# Reading an antibody interface on an L7ae-like protein, mutant by mutant

The target is a 50S ribosomal protein L7ae-like protein from Oscillospiraceae, possibly a single domain of it: MEDTHSLHPRVTGLRQTQKAVAKGLAARVYLACDADPALTEPLAQLCRQAGIPVEQGITMSRLGQACRIDVGCAAAAELKPQ

The starting binder is an antibody Fv: VH: EVQLVQSGPELKKPGASVKVSCKASGYNITDSNMNWVRQAPGQGLEWMGWIMAKFGAPTYADDFKGRFVFSLDTSVSTAYLQISSLKAEDTAVYYCERDSDYDNWGQGTLVTVSS VL: DIQVTQSPSSLSASVGDRVTITCITSTDVDDFFNWYQQKPGKVPKLLISGASKLQPGVPSRFSGSGSGTDFTLTISSLQPEDVATYYCLQDFSDIGTFGQGTKVEIK

Structure prediction before any mutation:
């Protein structure tokens, strides 16, 4: 049974995730389904333009837990292998 | 050479508005987000928020939601900070700072709100 | 928001002394942590990024260490030109948090 324990984002938050996408370092992006769309939609568009998979359906609270932070997290990324 | 050149100092009365500009040169302003940082006289640095340069999408720290507006005009390579309904506690130096792996700060803009 | 507690708020030391400044974050910020130097009347200057990565042109007497919640800036041999206020920054969340600053003076 897969749960949030299998999520291993290496980059957390809208700002750091956007920077990873822009640098071509992101393998996969998570966008919280309950985050303000005005904040997440620009990043979703960048991911579409770059061909980066976007996973939605996770809440800010659950994504924050996966990133091991005390607050909600609107976006996170897994990085490409070295 | 990357430069961020901010508009000059402002002296305002309470209740007025101010618009600080931050003109970028030496890179395409859409390549990096822009952070805004405040420093009240004799005080430390305070992170205000940032604007996503590609689409002009701002994010604000809680204390800066409301009267503070970040915007971007890519046609003139300039970021803006607008503060409405100015209060005495808004007296500070306001910095723009490029959100990149490089160390690029504007020179700061002193906004003084005299009661 | 992630809170950052910086200590000490000020210190006074002699030229050649080892100086240590500490920041503690309220939550794990991995190595998303920076140190800045601000000389009187000047804009802040980035010294260290990624907790330990010395920026180009910064003297090797400056070093940073730590990860997670405990971070340290060390000046191995204090010089007169190091008189400044030093700030740490957690760069992990969407809204960064600066420490309160440490004013470093020469005795």

The site includes a strand (target R10 to T12), a loop residue (G13), a helical stretch from L14 to K23, and a largely hydrophobic helical patch around L39, P42 and L46. Binder residues are marked VH or VL and numbered sequentially along each chain, not by an antibody scheme. Unmarked residues belong to the target.

All structures and outcomes here are computed predictions, and none comes from an assay. Each mutant is made from the best design so far, the incumbent, and compared with it.

## VH K54V and F55L

Should we consider VH K54V with F55L, both in CDR-H2, a downgrade from the starting design?

Result: Yes, a predicted downgrade.

VH F55 lies against P42, Q45 and L46, while VH K54 only grazes L46 and Q49. The mutations shorten both side chains, removing a ring and a charge. The mutant has no reliable pose, and we cannot assign the loss to either change.

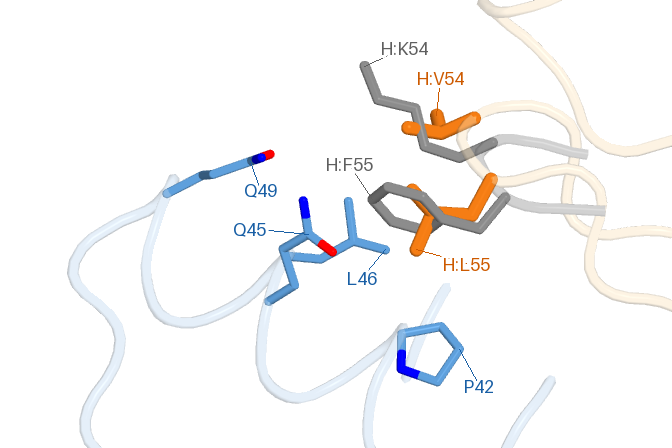
VH K54V and F55L near target P42, Q45, L46 and Q49, with old side chains gray, new ones orange and target residues blue. Each close-up shows one of several predicted models, with close polar atoms joined by dashes; the text goes by what most predictions agree on, which may be fewer bonds.

## VL F92W

After VL F92W in CDR-L3, does the binder hold the target more or less avidly?

Result: Less avidly, the prediction suggests.

VL F92 rests on T12 and I69. The larger tryptophan ring may be hard to accommodate there, but without a dependable pose that remains a guess.

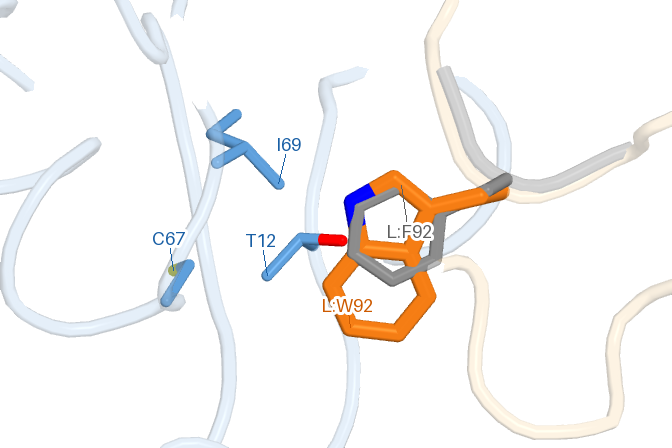
VL F92W, laid onto the earlier pose, with target T12, C67 and I69.

## VH D101T

How does VH D101T, in CDR-H3, bind compared with the incumbent?

Result: It is predicted to bind more weakly.

VH D101 forms a salt bridge with K23. Threonine can hydrogen-bond but has no charge to offer the lysine. Losing that pairing is the likely cost, though the mutant's placement is uncertain.

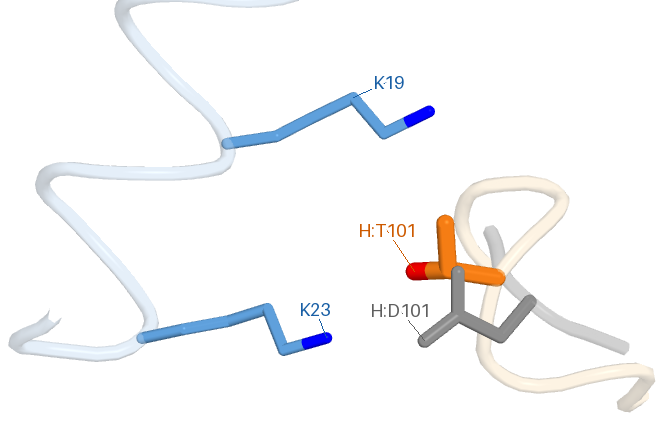
VH D101T with target K19 and K23.

## VH D99E

Is VH D99E, also in CDR-H3, a step down?

Result: Yes, it is computed to be a step down.

VH D99 forms salt bridges with R15 and K19. Glutamate keeps the charge and adds a methylene, yet no convincing pose emerges. We can infer that the position of the carboxylate matters as well as its charge.

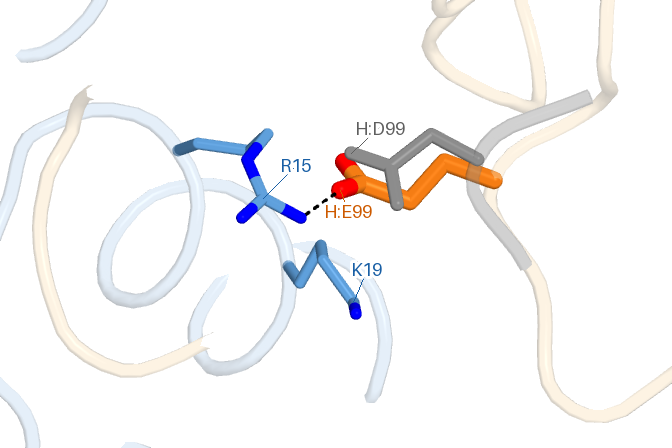
VH D99E with target R15 and K19.

## VH D99G

Does VH D99G make binding more or less avid?

Result: Less avid, as modelled.

Glycine removes the side chain that pairs with R15 and K19 and may loosen the loop. Again the pose is unresolved. Together, the two mutants suggest that this position needs a short acid.

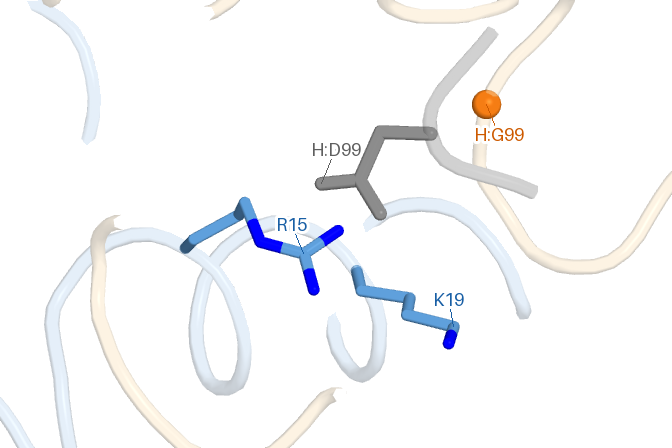
VH D99G with target R15 and K19.

## VH S100I and Y102D

How does binding compare after VH S100I and Y102D in CDR-H3?

Result: The mutant is predicted to bind more tightly, and it becomes the incumbent.

VH I100 only brushes K19, as the serine did, and neither residue at VH 102 makes a steady target contact. The contacts do not explain the gain. Added negative charge near a basic helix might help, as might a change in loop shape, but neither mutation is tested alone. Both are carried forward.

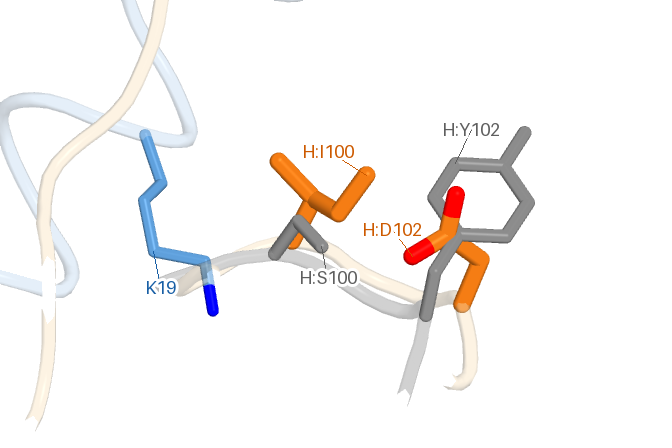
VH S100I and Y102D with target K19.

## VH N33H and VL D94V

Should we count VH N33H in CDR-H1, together with VL D94V in CDR-L3, as a downgrade?

Result: Yes, a large predicted downgrade.

VH N33 hydrogen-bonds to Q18. VL D94 lies against G13 and hydrogen-bonds to the backbone of L14 and R15, a job that valine's side chain cannot do. Histidine, meanwhile, is bulkier than asparagine. The mutant cannot be placed with confidence, and either change could be responsible.

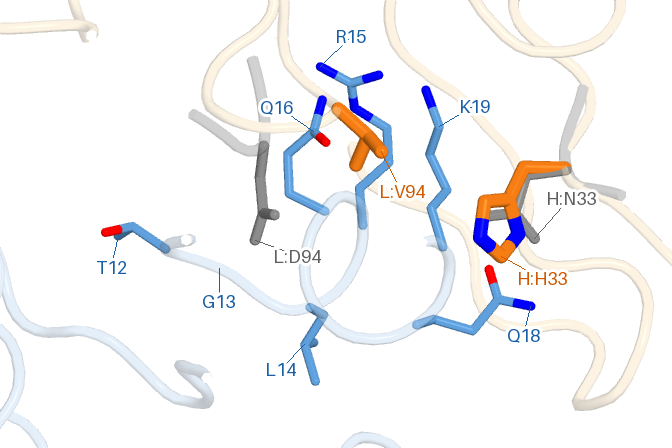
VH N33H and VL D94V, laid onto the earlier pose, with target T12 through Q16, Q18 and K19.

## VH N33K

With VH N33K alone, is the target held more or less avidly?

Result: Much less avidly, by prediction.

Lysine replaces the compact amide that bonds to Q18 with a long, positive side chain near R15 and K19. Poor fit and repulsion are both plausible, though there is no trustworthy pose to check. Changing this position alone is enough for a large loss.

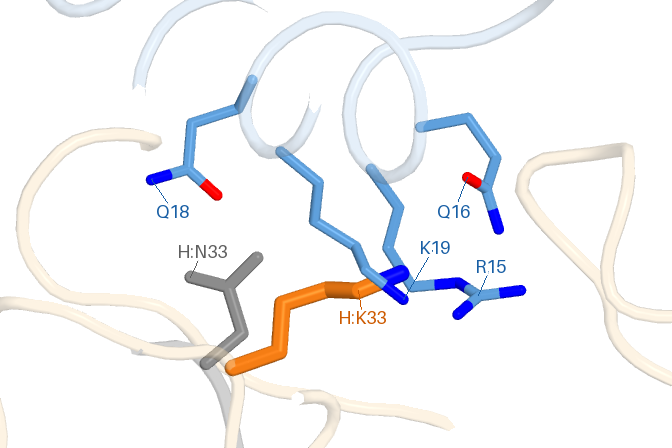
VH N33K, laid onto the earlier pose, with target R15, Q16, Q18 and K19.

## VH F55A

How does VH F55A bind relative to the incumbent?

Result: It is predicted to bind far more tightly and takes over as incumbent.

In the preceding design VH F55 leans on P42, whereas alanine only skims A38. The gains appear elsewhere: VH I100 now sits against A22 and K23, and VL D31 forms a salt bridge with R10, although VL F92 loses its packing with T12. Removing the ring may let the rest of the interface settle better. The earlier leucine also reduced this side chain, but by less, and it came with another mutation.

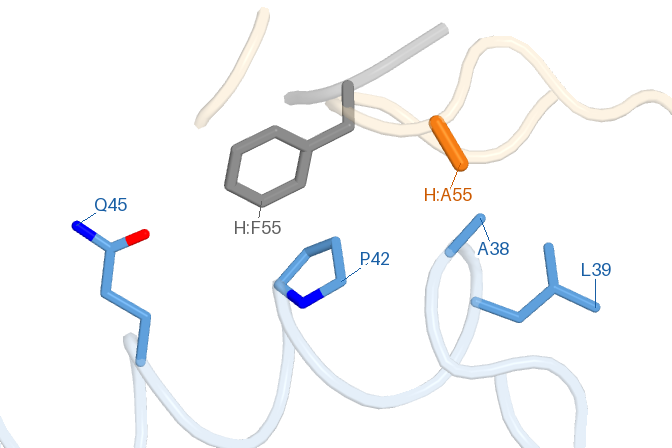
VH F55A with target A38, L39, P42 and Q45.

## VH S32R

Is VH S32R, in CDR-H1, a downgrade?

Result: Yes, the calculation marks it as one.

Serine makes glancing contact with Q18. Arginine extends to A22 and K23 but engages none of them firmly, and VH D99 loses its salt bridges with R15 and K19. A positive charge beside this basic helix probably disturbs the existing charge pairs.

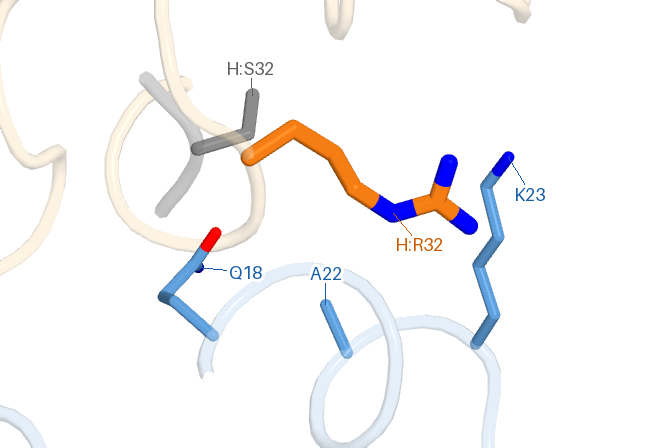
VH S32R with target Q18, A22 and K23.

## VL F92D

After VL F92D, is binding more or less avid?

Result: Apparently neither; predicted binding looks about the same, and the incumbent stays.

By now VL F92 only lightly touches T12 and Q16, and aspartate does likewise. The ring seems to contribute little here. The loss with tryptophan, in an earlier design, may therefore reflect excess bulk.

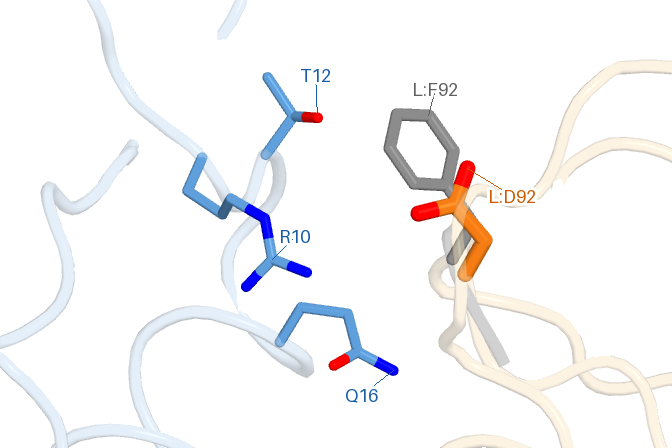
VL F92D with target R10, T12 and Q16.

## VL D91E

How does VL D91E, in CDR-L3, compare in binding?

Result: It is predicted to bind far more weakly.

VL D91 forms salt bridges with R15 and K19 and hydrogen-bonds to Q16. Glutamate keeps the R15 bridge and makes backbone hydrogen bonds, but loses K19 and the side-chain bond to Q16. VL S93 gives up its bond to R15, and VH I100 leaves A22 and K23, while VL F92 regains T12. As at VH 99, extra length seems to upset a closely fitted network.

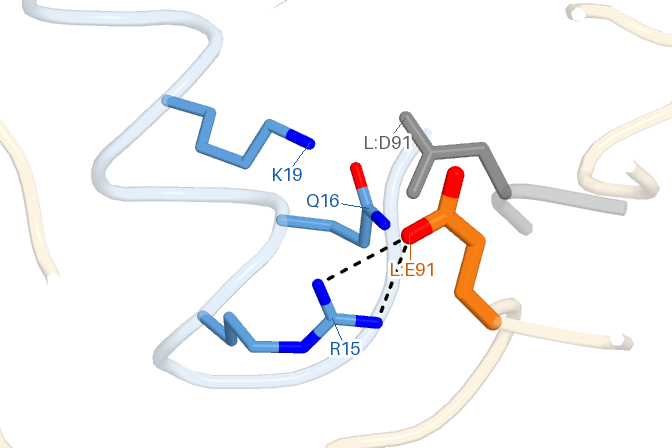
VL D91E with target R15, Q16 and K19.

## VH A53T

Should we regard VH A53T, in CDR-H2, as a downgrade?

Result: No, it is a predicted upgrade and becomes the incumbent.

Alanine just reaches Q18, and threonine makes no steady target contact. The contacts leave this gain unexplained, although a beta-branched residue might influence the loop's shape.

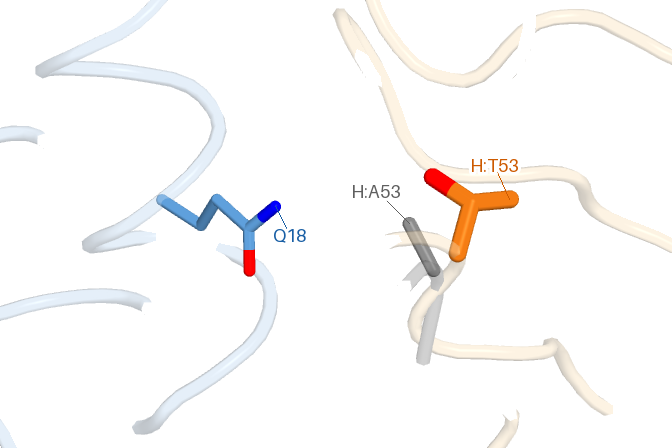
VH A53T with target Q18.

## VH A55M

Does VH A55M leave the binder more or less avid?

Result: Far less avid, according to the model.

Alanine sits lightly by A38 and P42. Methionine presses against P42, Q45 and L46, much as the original phenylalanine did, and the pose shifts. VH M52 trades L39 for Q18, P42 and L43, and VH D101 loses its salt bridge with K19. Bulk at VH 55 appears to buy local packing at the expense of the wider interface.

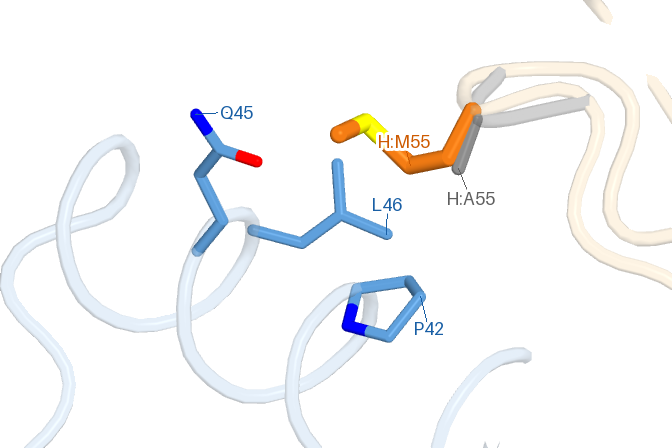
VH A55M with target P42, Q45 and L46, the old binder laid onto the new pose.

## VH N33Q

How does VH N33Q bind compared with the incumbent?

Result: Its predicted binding is much weaker.

Glutamine keeps the amide but reaches further, contacting R15 and bonding to its backbone instead of to Q18. New contacts from VH A55 to P42 and from the VL D91 backbone to R15 do not compensate. Every replacement tried at VH 33 is larger than asparagine, which suggests that a short reach to Q18 is what fits.

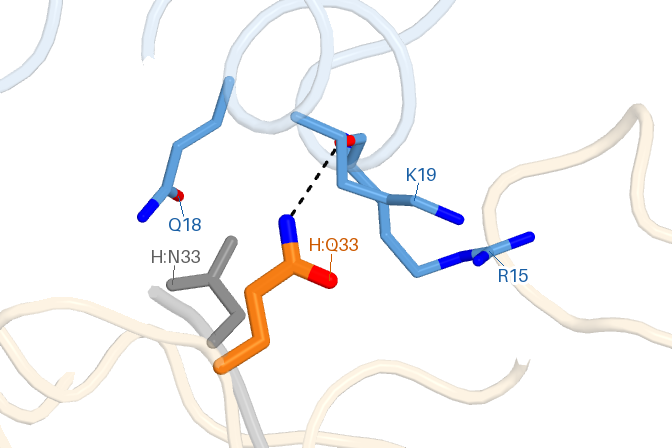
VH N33Q with target R15, Q18 and K19.

## VL D30F and D94R

Is VL D30F in CDR-L1, combined with VL D94R, a step down?

Result: Yes, a steep one in the prediction.

VL D30 forms a salt bridge with R10, which phenylalanine cannot keep. At VL 94, arginine replaces an acceptor for the L14 and R15 backbone with a positive group beside R15. Both changes look unfavorable, but no credible pose results and we cannot separate their effects.

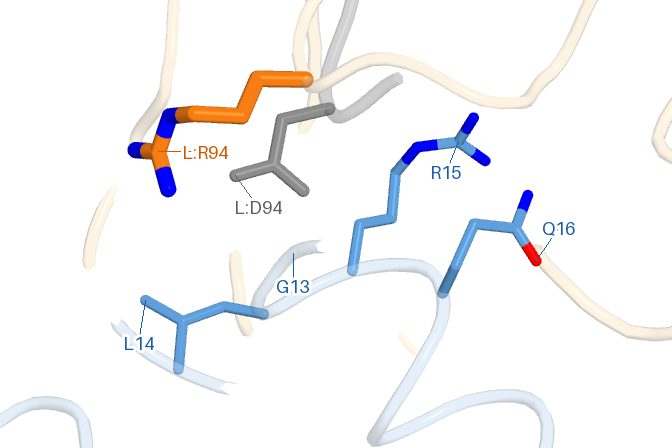
VL D94R, laid onto the earlier pose, with target G13, L14, R15 and Q16.

## VL F32N

After VL F32N in CDR-L1, is the target bound more or less avidly?

Result: Less avidly, we expect from the model.

VL F32 lies across R10 and V11 on the strand. Asparagine instead hydrogen-bonds to T12 and Q16, and the pose moves. VH W47 and VH D99 lose their packing with R15, and VL D28 gains a backbone bond to D70 but comes close to its like charge. The new hydrogen bonds seem a poor exchange for the ring's support.

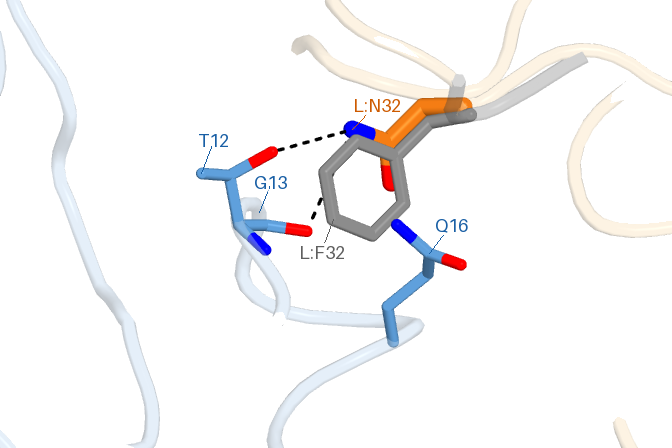
VL F32N with target T12, G13 and Q16, the old binder laid onto the new pose.

## What this target wants from a binder

The best design carries VH A53T, F55A, S100I and Y102D: VH: EVQLVQSGPELKKPGASVKVSCKASGYNITDSNMNWVRQAPGQGLEWMGWIMTKAGAPTYADDFKGRFVFSLDTSVSTAYLQISSLKAEDTAVYYCERDIDDDNWGQGTLVTVSS VL: DIQVTQSPSSLSASVGDRVTITCITSTDVDDFFNWYQQKPGKVPKLLISGASKLQPGVPSRFSGSGSGTDFTLTISSLQPEDVATYYCLQDFSDIGTFGQGTKVEIK

It is predicted to bind far better than the starting design, with moderate confidence in the modelled interface.

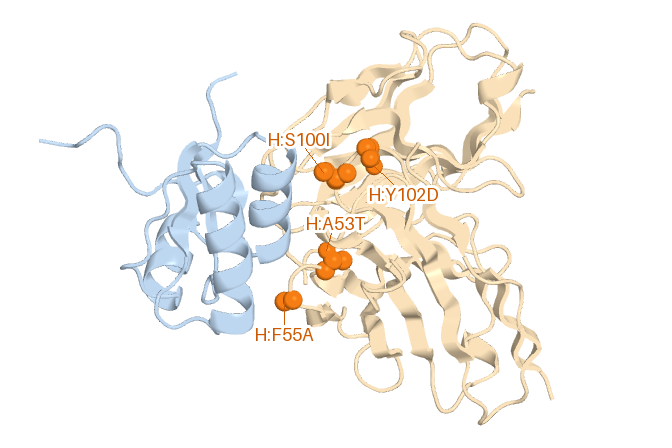
The final complex, with the target pale blue, the binder pale orange and side chains that differ from the start as orange spheres.

The predictions favor acids facing the basic helix. VH D99 and VL D91 pair with R15 and K19, and both fare better as aspartate than as glutamate. VH D101 pairs with K19 and K23. VL D30 and D31 meet R10, and VL D94 binds the backbone of L14 and R15, though none of these VL positions is tested alone.

Around those charges, the predictions favor a short amide at VH 33 for Q18, an aromatic ring at VL 32 for R10 and V11, and a small residue at VH 55. VH W47, W50 and M52, never mutated, supply packing around L14, R15 and L39, while VH I100 covers A22 and K23. VL 92 tolerates aspartate but fares worse as tryptophan.

The changes to avoid are added positive charge near the basic helix, longer versions of well-placed polar residues, and bulk at VH 55. In these models, a new local contact is often outweighed by what it displaces elsewhere.